Side-chain substitutions in an antibody Fv modelled against ThiS

The target was the thiamine biosynthesis protein ThiS from Flammeovirga.

Target sequence: MNITVNNKSVSLPSAYSIAQLLEHMNISVARGTVAVAINDEIISKDLWEKHAITENDHVTIVAPAQGG

Starting Fv, with heavy chain (HC) and light chain (LC) each numbered sequentially: VH: QVQLVQSGAEMKKPGSSVKVSCKASGGFFEYYSIDWVRQAPGQGLEWMGGINPFIDFIKYAEKFQGRLTITADRATNTAYMELSSLRFEDTAIYYCARNDSNPETNIRGEYWGQGTLVTVSS VL: DIVMTQSPLSLPVTPGEPASISCRSNQSLLYLTGNQKLNWYLQRPGQSPQVLIYFATNRYPGVPDRFSGSGSGTDFTLKISRVEAEDVGVYYCMQSLEDPHTFGPGTKVDIK

Structure prediction before any mutation:
Amino acid sequence: MNITVNNKSVSLPSAYSIAQLLEHMNISVARGTVAVAINDEIISKDLWEKHAITENDHVTIVAPAQGG
Amino acid sequence: QVQLVQSGAEMKKPGSSVKVSCKASGGFFEYYSIDWVRQAPGQGLEWMGGINPFIDFIKYAEKFQGRLTITADRATNTAYMELSSLRFEDTAIYYCARNDSNPETNIRGEYWGQGTLVTVSS
Amino acid sequence: DIVMTQSPLSLPVTPGEPASISCRSNQSLLYLTGNQKLNWYLQRPGQSPQVLIYFATNRYPGVPDRFSGSGSGTDFTLKISRVEAEDVGVYYCMQSLEDPHTFGPGTKVDIK
Repeated sequence: MNITVNNKSVSLPSAYSIAQLLEHMNISVARGTVAVAINDEIISKDLWEKHAITENDHVTIVAPAQGG
Repeated sequence: QVQLVQSGAEMKKPGSSVKVSCKASGGFFEYYSIDWVRQAPGQGLEWMGGINPFIDFIKYAEKFQGRLTITADRATNTAYMELSSLRFEDTAIYYCARNDSNPETNIRGEYWGQGTLVTVSS
Repeated sequence: DIVMTQSPLSLPVTPGEPASISCRSNQSLLYLTGNQKLNWYLQRPGQSPQVLIYFATNRYPGVPDRFSGSGSGTDFTLKISRVEAEDVGVYYCMQSLEDPHTFGPGTKVDIK
């Protein structure tokens, strides 16, 4: 399965949920410390366990910015 | 087998900065991250932050926000940390730890560098 | 921050005897994938830490089967069925469920 994560091409060995993708990419999260969007739609954390990533999805993973 | 080699020991004065490098060799996994962990003399381990250079994702422990910068150069398989405004309590051994993702497992702290002693004194 | 505790902090052992180390967190370490985000590391004298157990129960490849991890949620245990001389060092548990990742205070295992 081929997707993009933060505009980088990523090859996954199988179908992943959002929760599995974050674990695969070594992203540890608490509620509200990371935001995930798929194809420009923000997906809330309560959906991460079951929301399937599909071929050619554009995934964006960001931490909230600290004001400077 | 992944090997992590860190830059050598540093002697620093309070208020200065230190930059530590961590060069990986032997590993070929595409998706990895690097954590930085320090250990003050006679103390336990403290996570400082980490980077996934494949997706340009960086996190810092809040206590280091503003003084810690973590970078990586994928072309040379080298990660860096820079800690500014050094204090006496920043005296510690600084470790890099590499977390390679493989198809079946994701093991945090699978590989560790040898450590870099940073001594902050007047 | 997730607070990690360990007991005992010091564990003198006789070679050939079992050892048991407790690790506790102040909140569940269960992640959305079903994995317990709890690892065990050994730091031998003068060495870097090395992973022994990941996801609470999985032995890292090459770690002797005298090491076993158990537990879930907030209570975790590392057992050494028969301590050997090379097992001397400080054992740390660590959570990676949320940032900052936090370690237990360590358990120093020594030959008495």

All structures and effects on binding were computational predictions, not measurements.

1. Incorporating HC Phe54Ile into the starting design was predicted to leave affinity essentially unaltered. Both side chains in this CDR-H2 position only grazed target Lys8, so the aromatic ring probably contributed little. Nearby, HC Tyr31 lost its packing on target Val10, and HC Ile55 its backbone hydrogen bond to target Asn6. The starting design remained the current lead.

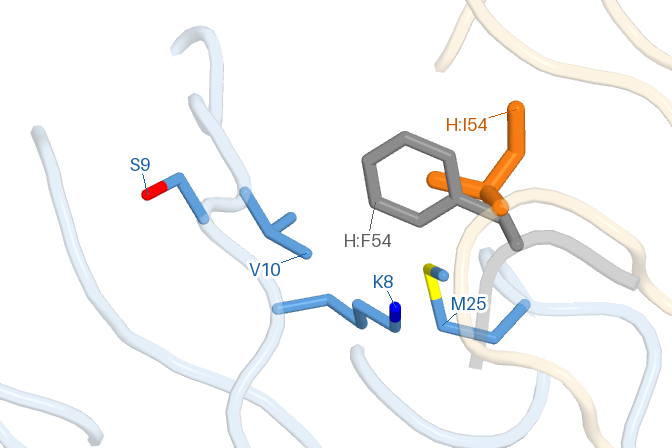
HC Phe54Ile near target Lys8, Ser9, Val10 and Met25, with the old side chain gray, the new one orange and target residues blue. Each close-up shows one of several predicted models, with close polar atoms joined by dashes; the text goes by what most predictions agree on, which may be fewer bonds.

2. Following LC Ser96Arg/Leu97Ile, predicted binding to the target was reduced. Both original CDR-L3 residues had lightly touched target Ser28, with Leu97 also reaching target Val29. The mutant could not be placed reliably. A long, charged arginine may have crowded the loop, but its effect was inseparable from that of the isoleucine, and neither was kept.

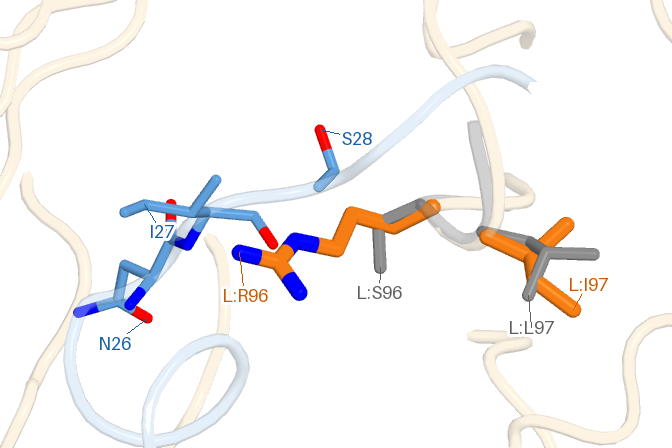
LC Ser96Arg/Leu97Ile beside target Asn26, Ile27 and Ser28.

3. The complex formed by the target and the binder bearing LC Asp99Asn was predicted to be much looser than with the current lead. Asp99, in CDR-L3, had hydrogen-bonded to target Ser28, whereas the mutant had no dependable binding geometry. Asparagine preserves the shape of aspartate but is neutral and a weaker hydrogen-bond acceptor, suggesting that the carboxylate mattered. Asp99 stayed.

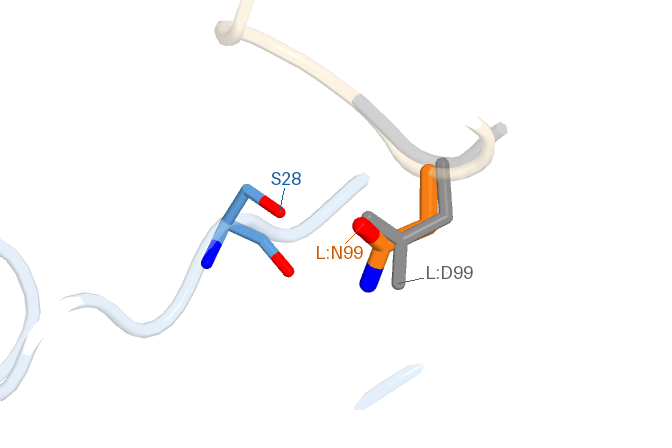
LC Asp99Asn near target Ser28, with the mutant overlaid on the earlier pose.

4. Incorporating LC Thr33Arg was predicted to reduce affinity. This CDR-L1 threonine had nestled against Ala19, Gln20 and Glu23 of the target helix, hydrogen-bonding to Glu23. Although arginine can pair with glutamate, the mutant's position was uncertain, and it was discarded. The site probably suited a short hydroxyl-bearing residue, particularly as LC Lys37 already supplied a salt bridge to Glu23.

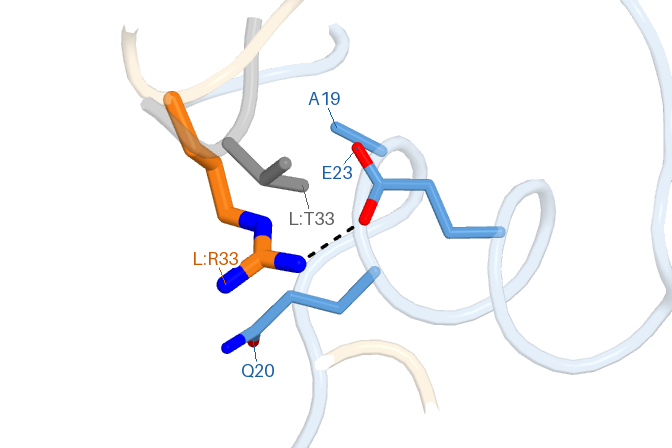
LC Thr33Arg beside target Ala19, Gln20 and Glu23.

5. Following HC Asn52Leu/LC Leu32Val, computed binding fell sharply. HC Asn52 in CDR-H2 had hydrogen-bonded to the backbone of target Met25, while LC Leu32 in CDR-L1 had rested on target Ala19 and Trp48. No trustworthy pose emerged. A leucine side chain cannot form that bond and valine has less reach, so either substitution could have been responsible. Both were dropped.

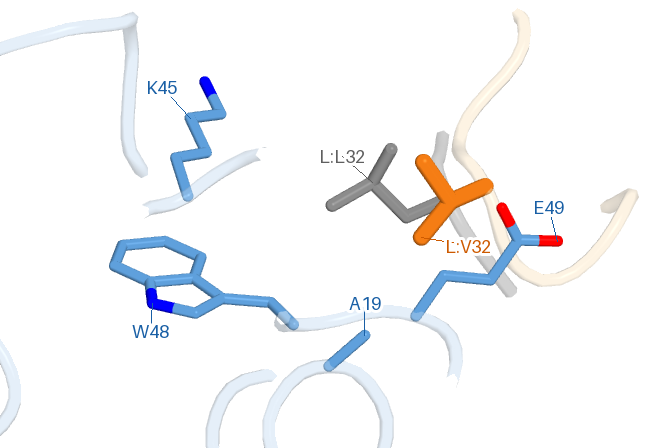
LC Leu32Val, overlaid on the earlier pose, near target Ala19, Lys45, Trp48 and Glu49.

6. With LC Phe55Arg, the complex was expected to be far looser than with the current lead. The CDR-L2 phenylalanine had only brushed target Glu23, and the mutant could not be positioned with confidence. So slight a contact did not explain the penalty, although the ring may have supported neighbouring loops. Phe55 was retained.

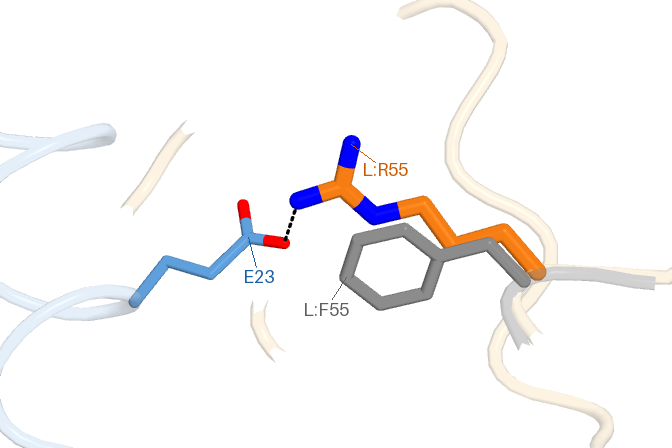
LC Phe55Arg near target Glu23.

7. Incorporating HC Tyr32Arg/LC Leu97Pro lowered predicted affinity. In CDR-H1, Tyr32 had skimmed target Asn26, but arginine found no consistent partner. LC Pro97, like the leucine, lay at the fringe of target Ser28 and Val29. HC Lys59 gained a hydrogen bond to target Thr33, while LC Tyr31 lost its packing on target Ala19. The cost could not be assigned to either substitution, and the lead stood.

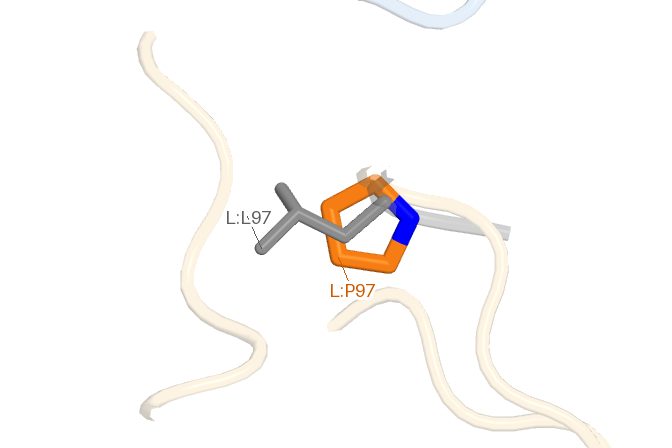
LC Leu97Pro, with no target residue close enough to be drawn.

8. Following HC Ser33Leu/LC Asn35His, modelled binding was weakened. HC Ser33 in CDR-H1 had packed against and hydrogen-bonded to target Asn26, and LC Asn35 in CDR-L1 had bonded to target Glu23. The mutant's placement was unresolved, and it was set aside. Both replacements were bulkier and leucine lacked a hydroxyl, so either may have disrupted a close polar fit.

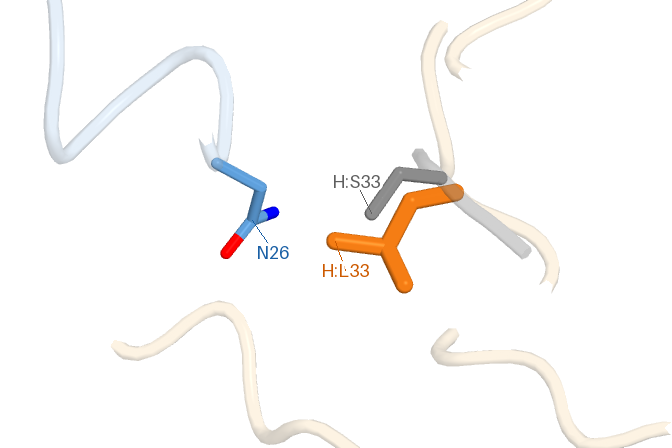
HC Ser33Leu beside target Asn26.

9. The binder bearing HC Asn102Asp/LC Asp99Arg was predicted to form a much looser complex than the current lead. HC Asn102 in CDR-H3 had made only marginal contact with target His24, whereas LC Asp99 had bonded to target Ser28. The mutant yielded no reliable pose and was not kept. Losing the LC carboxylate was a plausible cause, given mutant 3, though the HC substitution may have contributed.

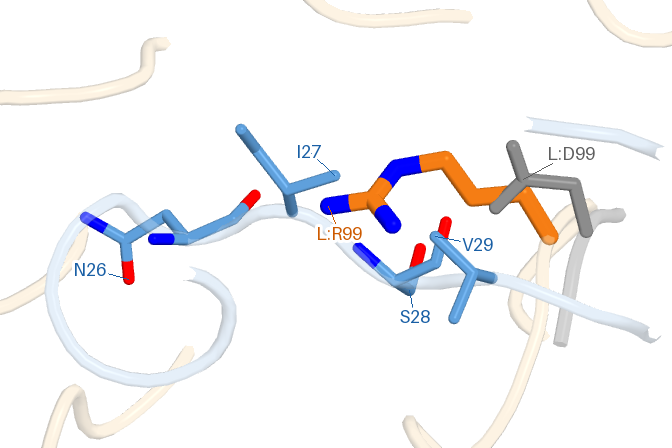
LC Asp99Arg, overlaid on the earlier pose, near target Asn26, Ile27, Ser28 and Val29.

10. Incorporating HC Ser101Gln/LC Tyr31Arg was predicted to reduce affinity greatly. HC Ser101 in CDR-H3 had bordered target His24 and Asn26. LC Tyr31 in CDR-L1 had covered target Ala19, Glu23 and Val29 while hydrogen-bonding to the Ala19 backbone. The mutant could not be placed securely and was abandoned. Flexible arginine may have been a poor replacement for the flat ring, but the glutamine could also have interfered.

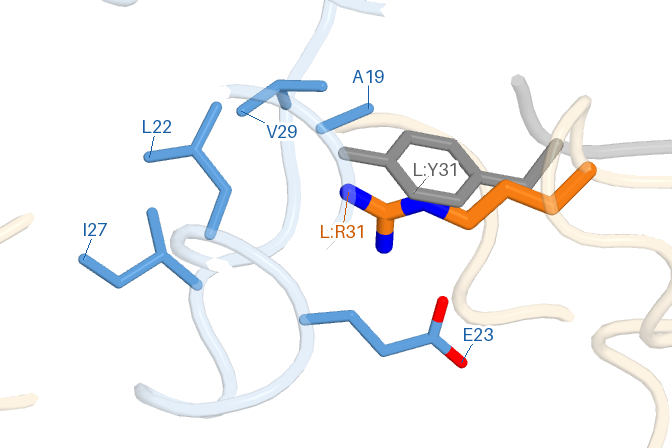
LC Tyr31Arg among target Ala19, Leu22, Glu23, Ile27 and Val29.

11. Following HC Phe29Tyr/Tyr31Phe, predicted binding was enhanced. Position 29 of CDR-H1 had no persistent target contact with either residue. At position 31, removing the hydroxyl gave up a hydrogen bond to the backbone of target Ser11, but phenylalanine kept the packing on target Val10 and added target Met25. A wholly nonpolar ring may have suited this hydrophobic patch, although neither substitution was tested alone. This mutant became the current lead.

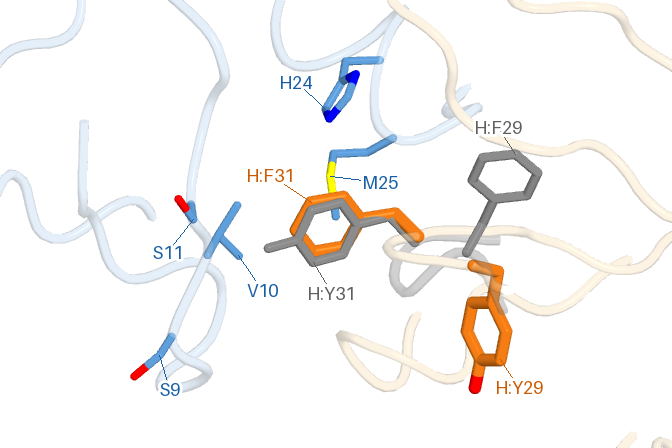
HC Phe29Tyr/Tyr31Phe near target Ser9, Val10, Ser11, His24 and Met25.

12. The complex with the binder bearing LC Leu32Phe was computed to be far looser than with the current lead. The ring retained leucine's contacts with target Ala19 and Trp48 and extended to Val29, Lys45 and Glu49. However, LC Tyr31 lost its hydrogen bond to the target Ala19 backbone, and HC Ser101 lost its bond to target Asn26, which gained one from HC Arg108. The extra bulk probably shifted the interface unfavourably despite touching more residues. Leu32 stayed.

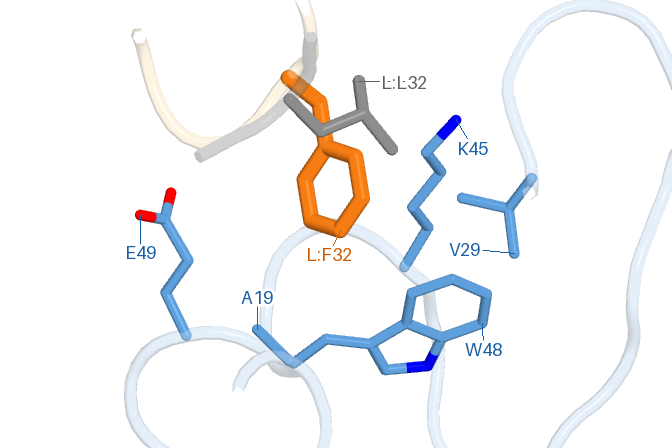
LC Leu32Phe near target Ala19, Val29, Lys45, Trp48 and Glu49, with the old binder overlaid on the new pose.

13. Incorporating HC Ser101Arg/LC Leu97Phe reduced predicted affinity. In the current lead, HC Ser101 packed on target His24 and hydrogen-bonded to its backbone and to target Asn26; arginine made no lasting contact. LC Phe97 remained peripheral to target Ser28 and Val29. New contacts from HC Phe31 to target Leu12 and HC Pro103 to His24 apparently did not compensate. As with mutant 10, a long residue may have fitted poorly at HC 101, though neither mutant isolated it. Both substitutions were dropped.

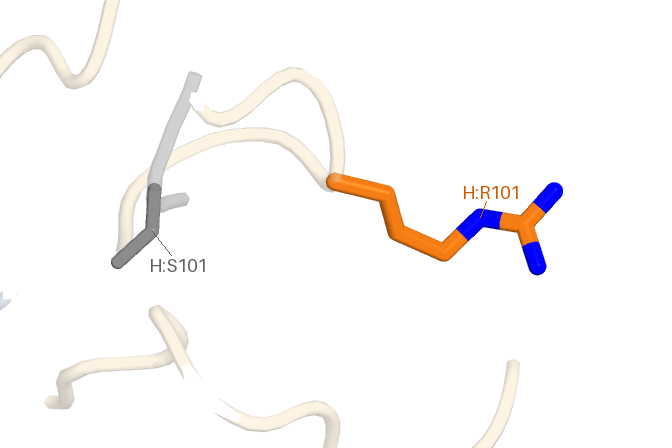
HC Ser101Arg, with the old binder overlaid on the new pose and no target residue near enough to be drawn.

14. Following HC Ile55Leu/LC Glu98Asp, computed binding was diminished. In CDR-H2, leucine preserved the packing on target Val5 and Met25 and reached Ile27, but lost both the packing on target Asn6 and the backbone hydrogen bond to it. LC Asp98 in CDR-L3 still rested on target Ala30. HC Ser101 also lost its bonds to target His24 and Asn26, while HC Tyr29 gained one to the His24 backbone. Altered branching or the shorter acid may have reseated the loops, and the lead was unchanged.

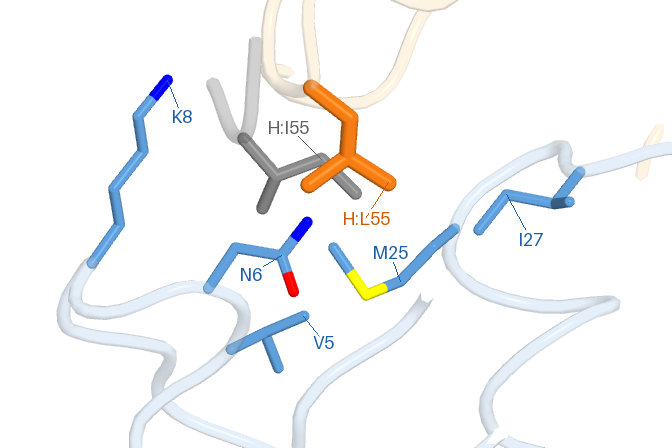
HC Ile55Leu among target Val5, Asn6, Lys8, Met25 and Ile27.

15. The binder bearing HC Tyr32Val was predicted to form a tighter complex than the current lead. Valine, like tyrosine, scarcely reached target Asn26, and the gains appeared in its neighbours. HC Glu30 packed on target Val10, while HC Phe31 added packing on target Leu12 and a backbone hydrogen bond to Asn26, although HC Ser101 lost its bond to that residue. A compact side chain, unlike the arginine of mutant 7, may have let CDR-H1 settle closer. This mutant became the current lead.

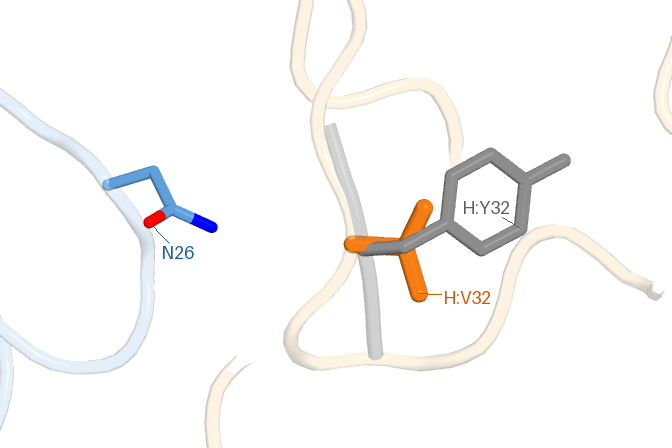
HC Tyr32Val near target Asn26.

16. Incorporating LC Asp99Asn, now into this lead, was predicted to reduce affinity markedly. Aspartate had packed against and hydrogen-bonded to target Ser28, whereas asparagine only grazed Ser28 and Ala30. The LC Ser96 backbone gained a bond to Ser28, but HC Lys59 lost its bond to target Thr33. The result echoed mutant 3 and again pointed to the carboxylate, which was retained.

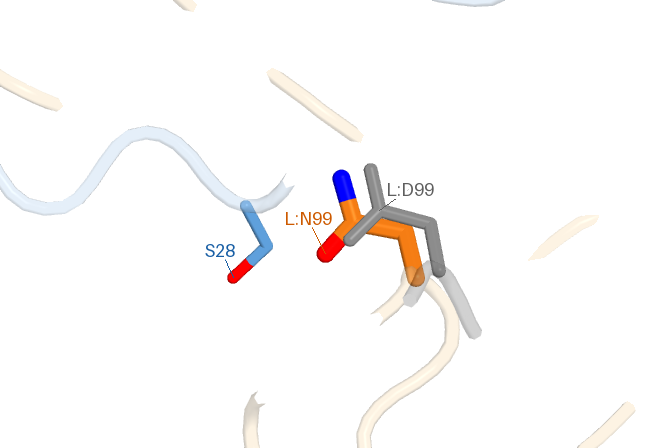
LC Asp99Asn beside target Ser28.

17. Following HC Asn99His/LC Tyr60Ala, predicted binding was strengthened. HC 99 in CDR-H3 kept its backbone hydrogen bond to target Asn26, and LC 60 in CDR-L2 had no regular target contact before or after. Elsewhere in CDR-H3, HC Pro103 gained packing on target Tyr16 and His24 and a backbone bond to Tyr16. HC Asn102 lost a bond to His24, and HC Asn106 its bonds to target Glu23 and Asn26. The benefit was probably indirect and could not be credited to either substitution alone. Both were carried forward.

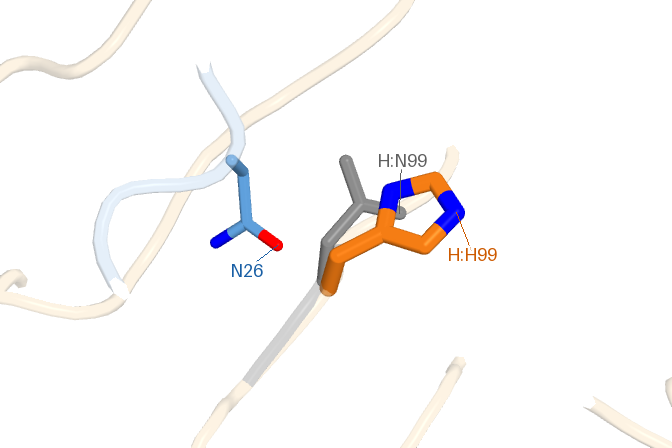
HC Asn99His near target Asn26.

Mutant 17 was the best design overall, combining HC Phe29Tyr/Tyr31Phe/Tyr32Val/Asn99His with LC Tyr60Ala. Its interface was modelled with confidence, and its predicted binding far exceeded that of the starting design.

Final sequence: VH: QVQLVQSGAEMKKPGSSVKVSCKASGGFYEFVSIDWVRQAPGQGLEWMGGINPFIDFIKYAEKFQGRLTITADRATNTAYMELSSLRFEDTAIYYCARHDSNPETNIRGEYWGQGTLVTVSS VL: DIVMTQSPLSLPVTPGEPASISCRSNQSLLYLTGNQKLNWYLQRPGQSPQVLIYFATNRAPGVPDRFSGSGSGTDFTLKISRVEAEDVGVYYCMQSLEDPHTFGPGTKVDIK

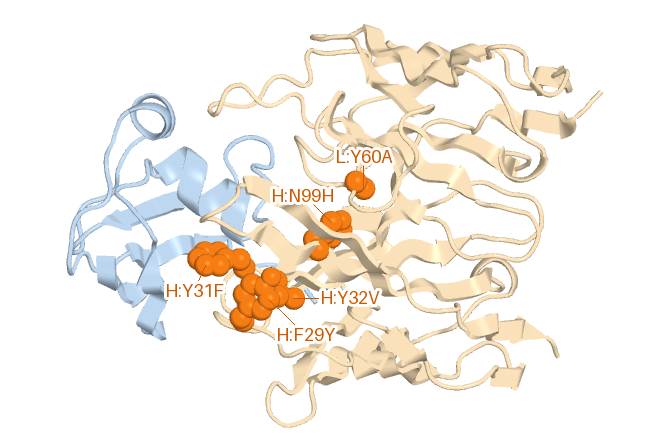
The final complex, with the target pale blue, the binder pale orange and side chains differing from the start shown as orange spheres.

The predictions favoured hydrophobic cover over the target's strands and Met25: HC Phe31 on target Val10, Leu12 and Met25, HC Ile55 on Val5 and Met25, and HC Phe57 on Ile27 and Ile61 to Ala63. Compact valine at HC 32 appeared to help this fit. Against the target's helices, they favoured an aromatic LC Tyr31 and a medium-sized LC Leu32 at Ala19, with LC Thr33, Asn35 and Lys37 providing polar partners for Glu23. Small polar residues, HC Ser33, Asn52 and Ser101, lined the target stretch from His24 to Asn26, although their individual roles were not isolated. At target Ser28, the preference for aspartate over asparagine at LC 99 was strong.

The changes to avoid were neutralising LC Asp99, enlarging LC Leu32 to phenylalanine and placing arginine at LC 33 or 55. Every arginine-introducing mutant lowered predicted affinity, even beside target Glu23, suggesting that this target rewarded close fit more than added positive charge.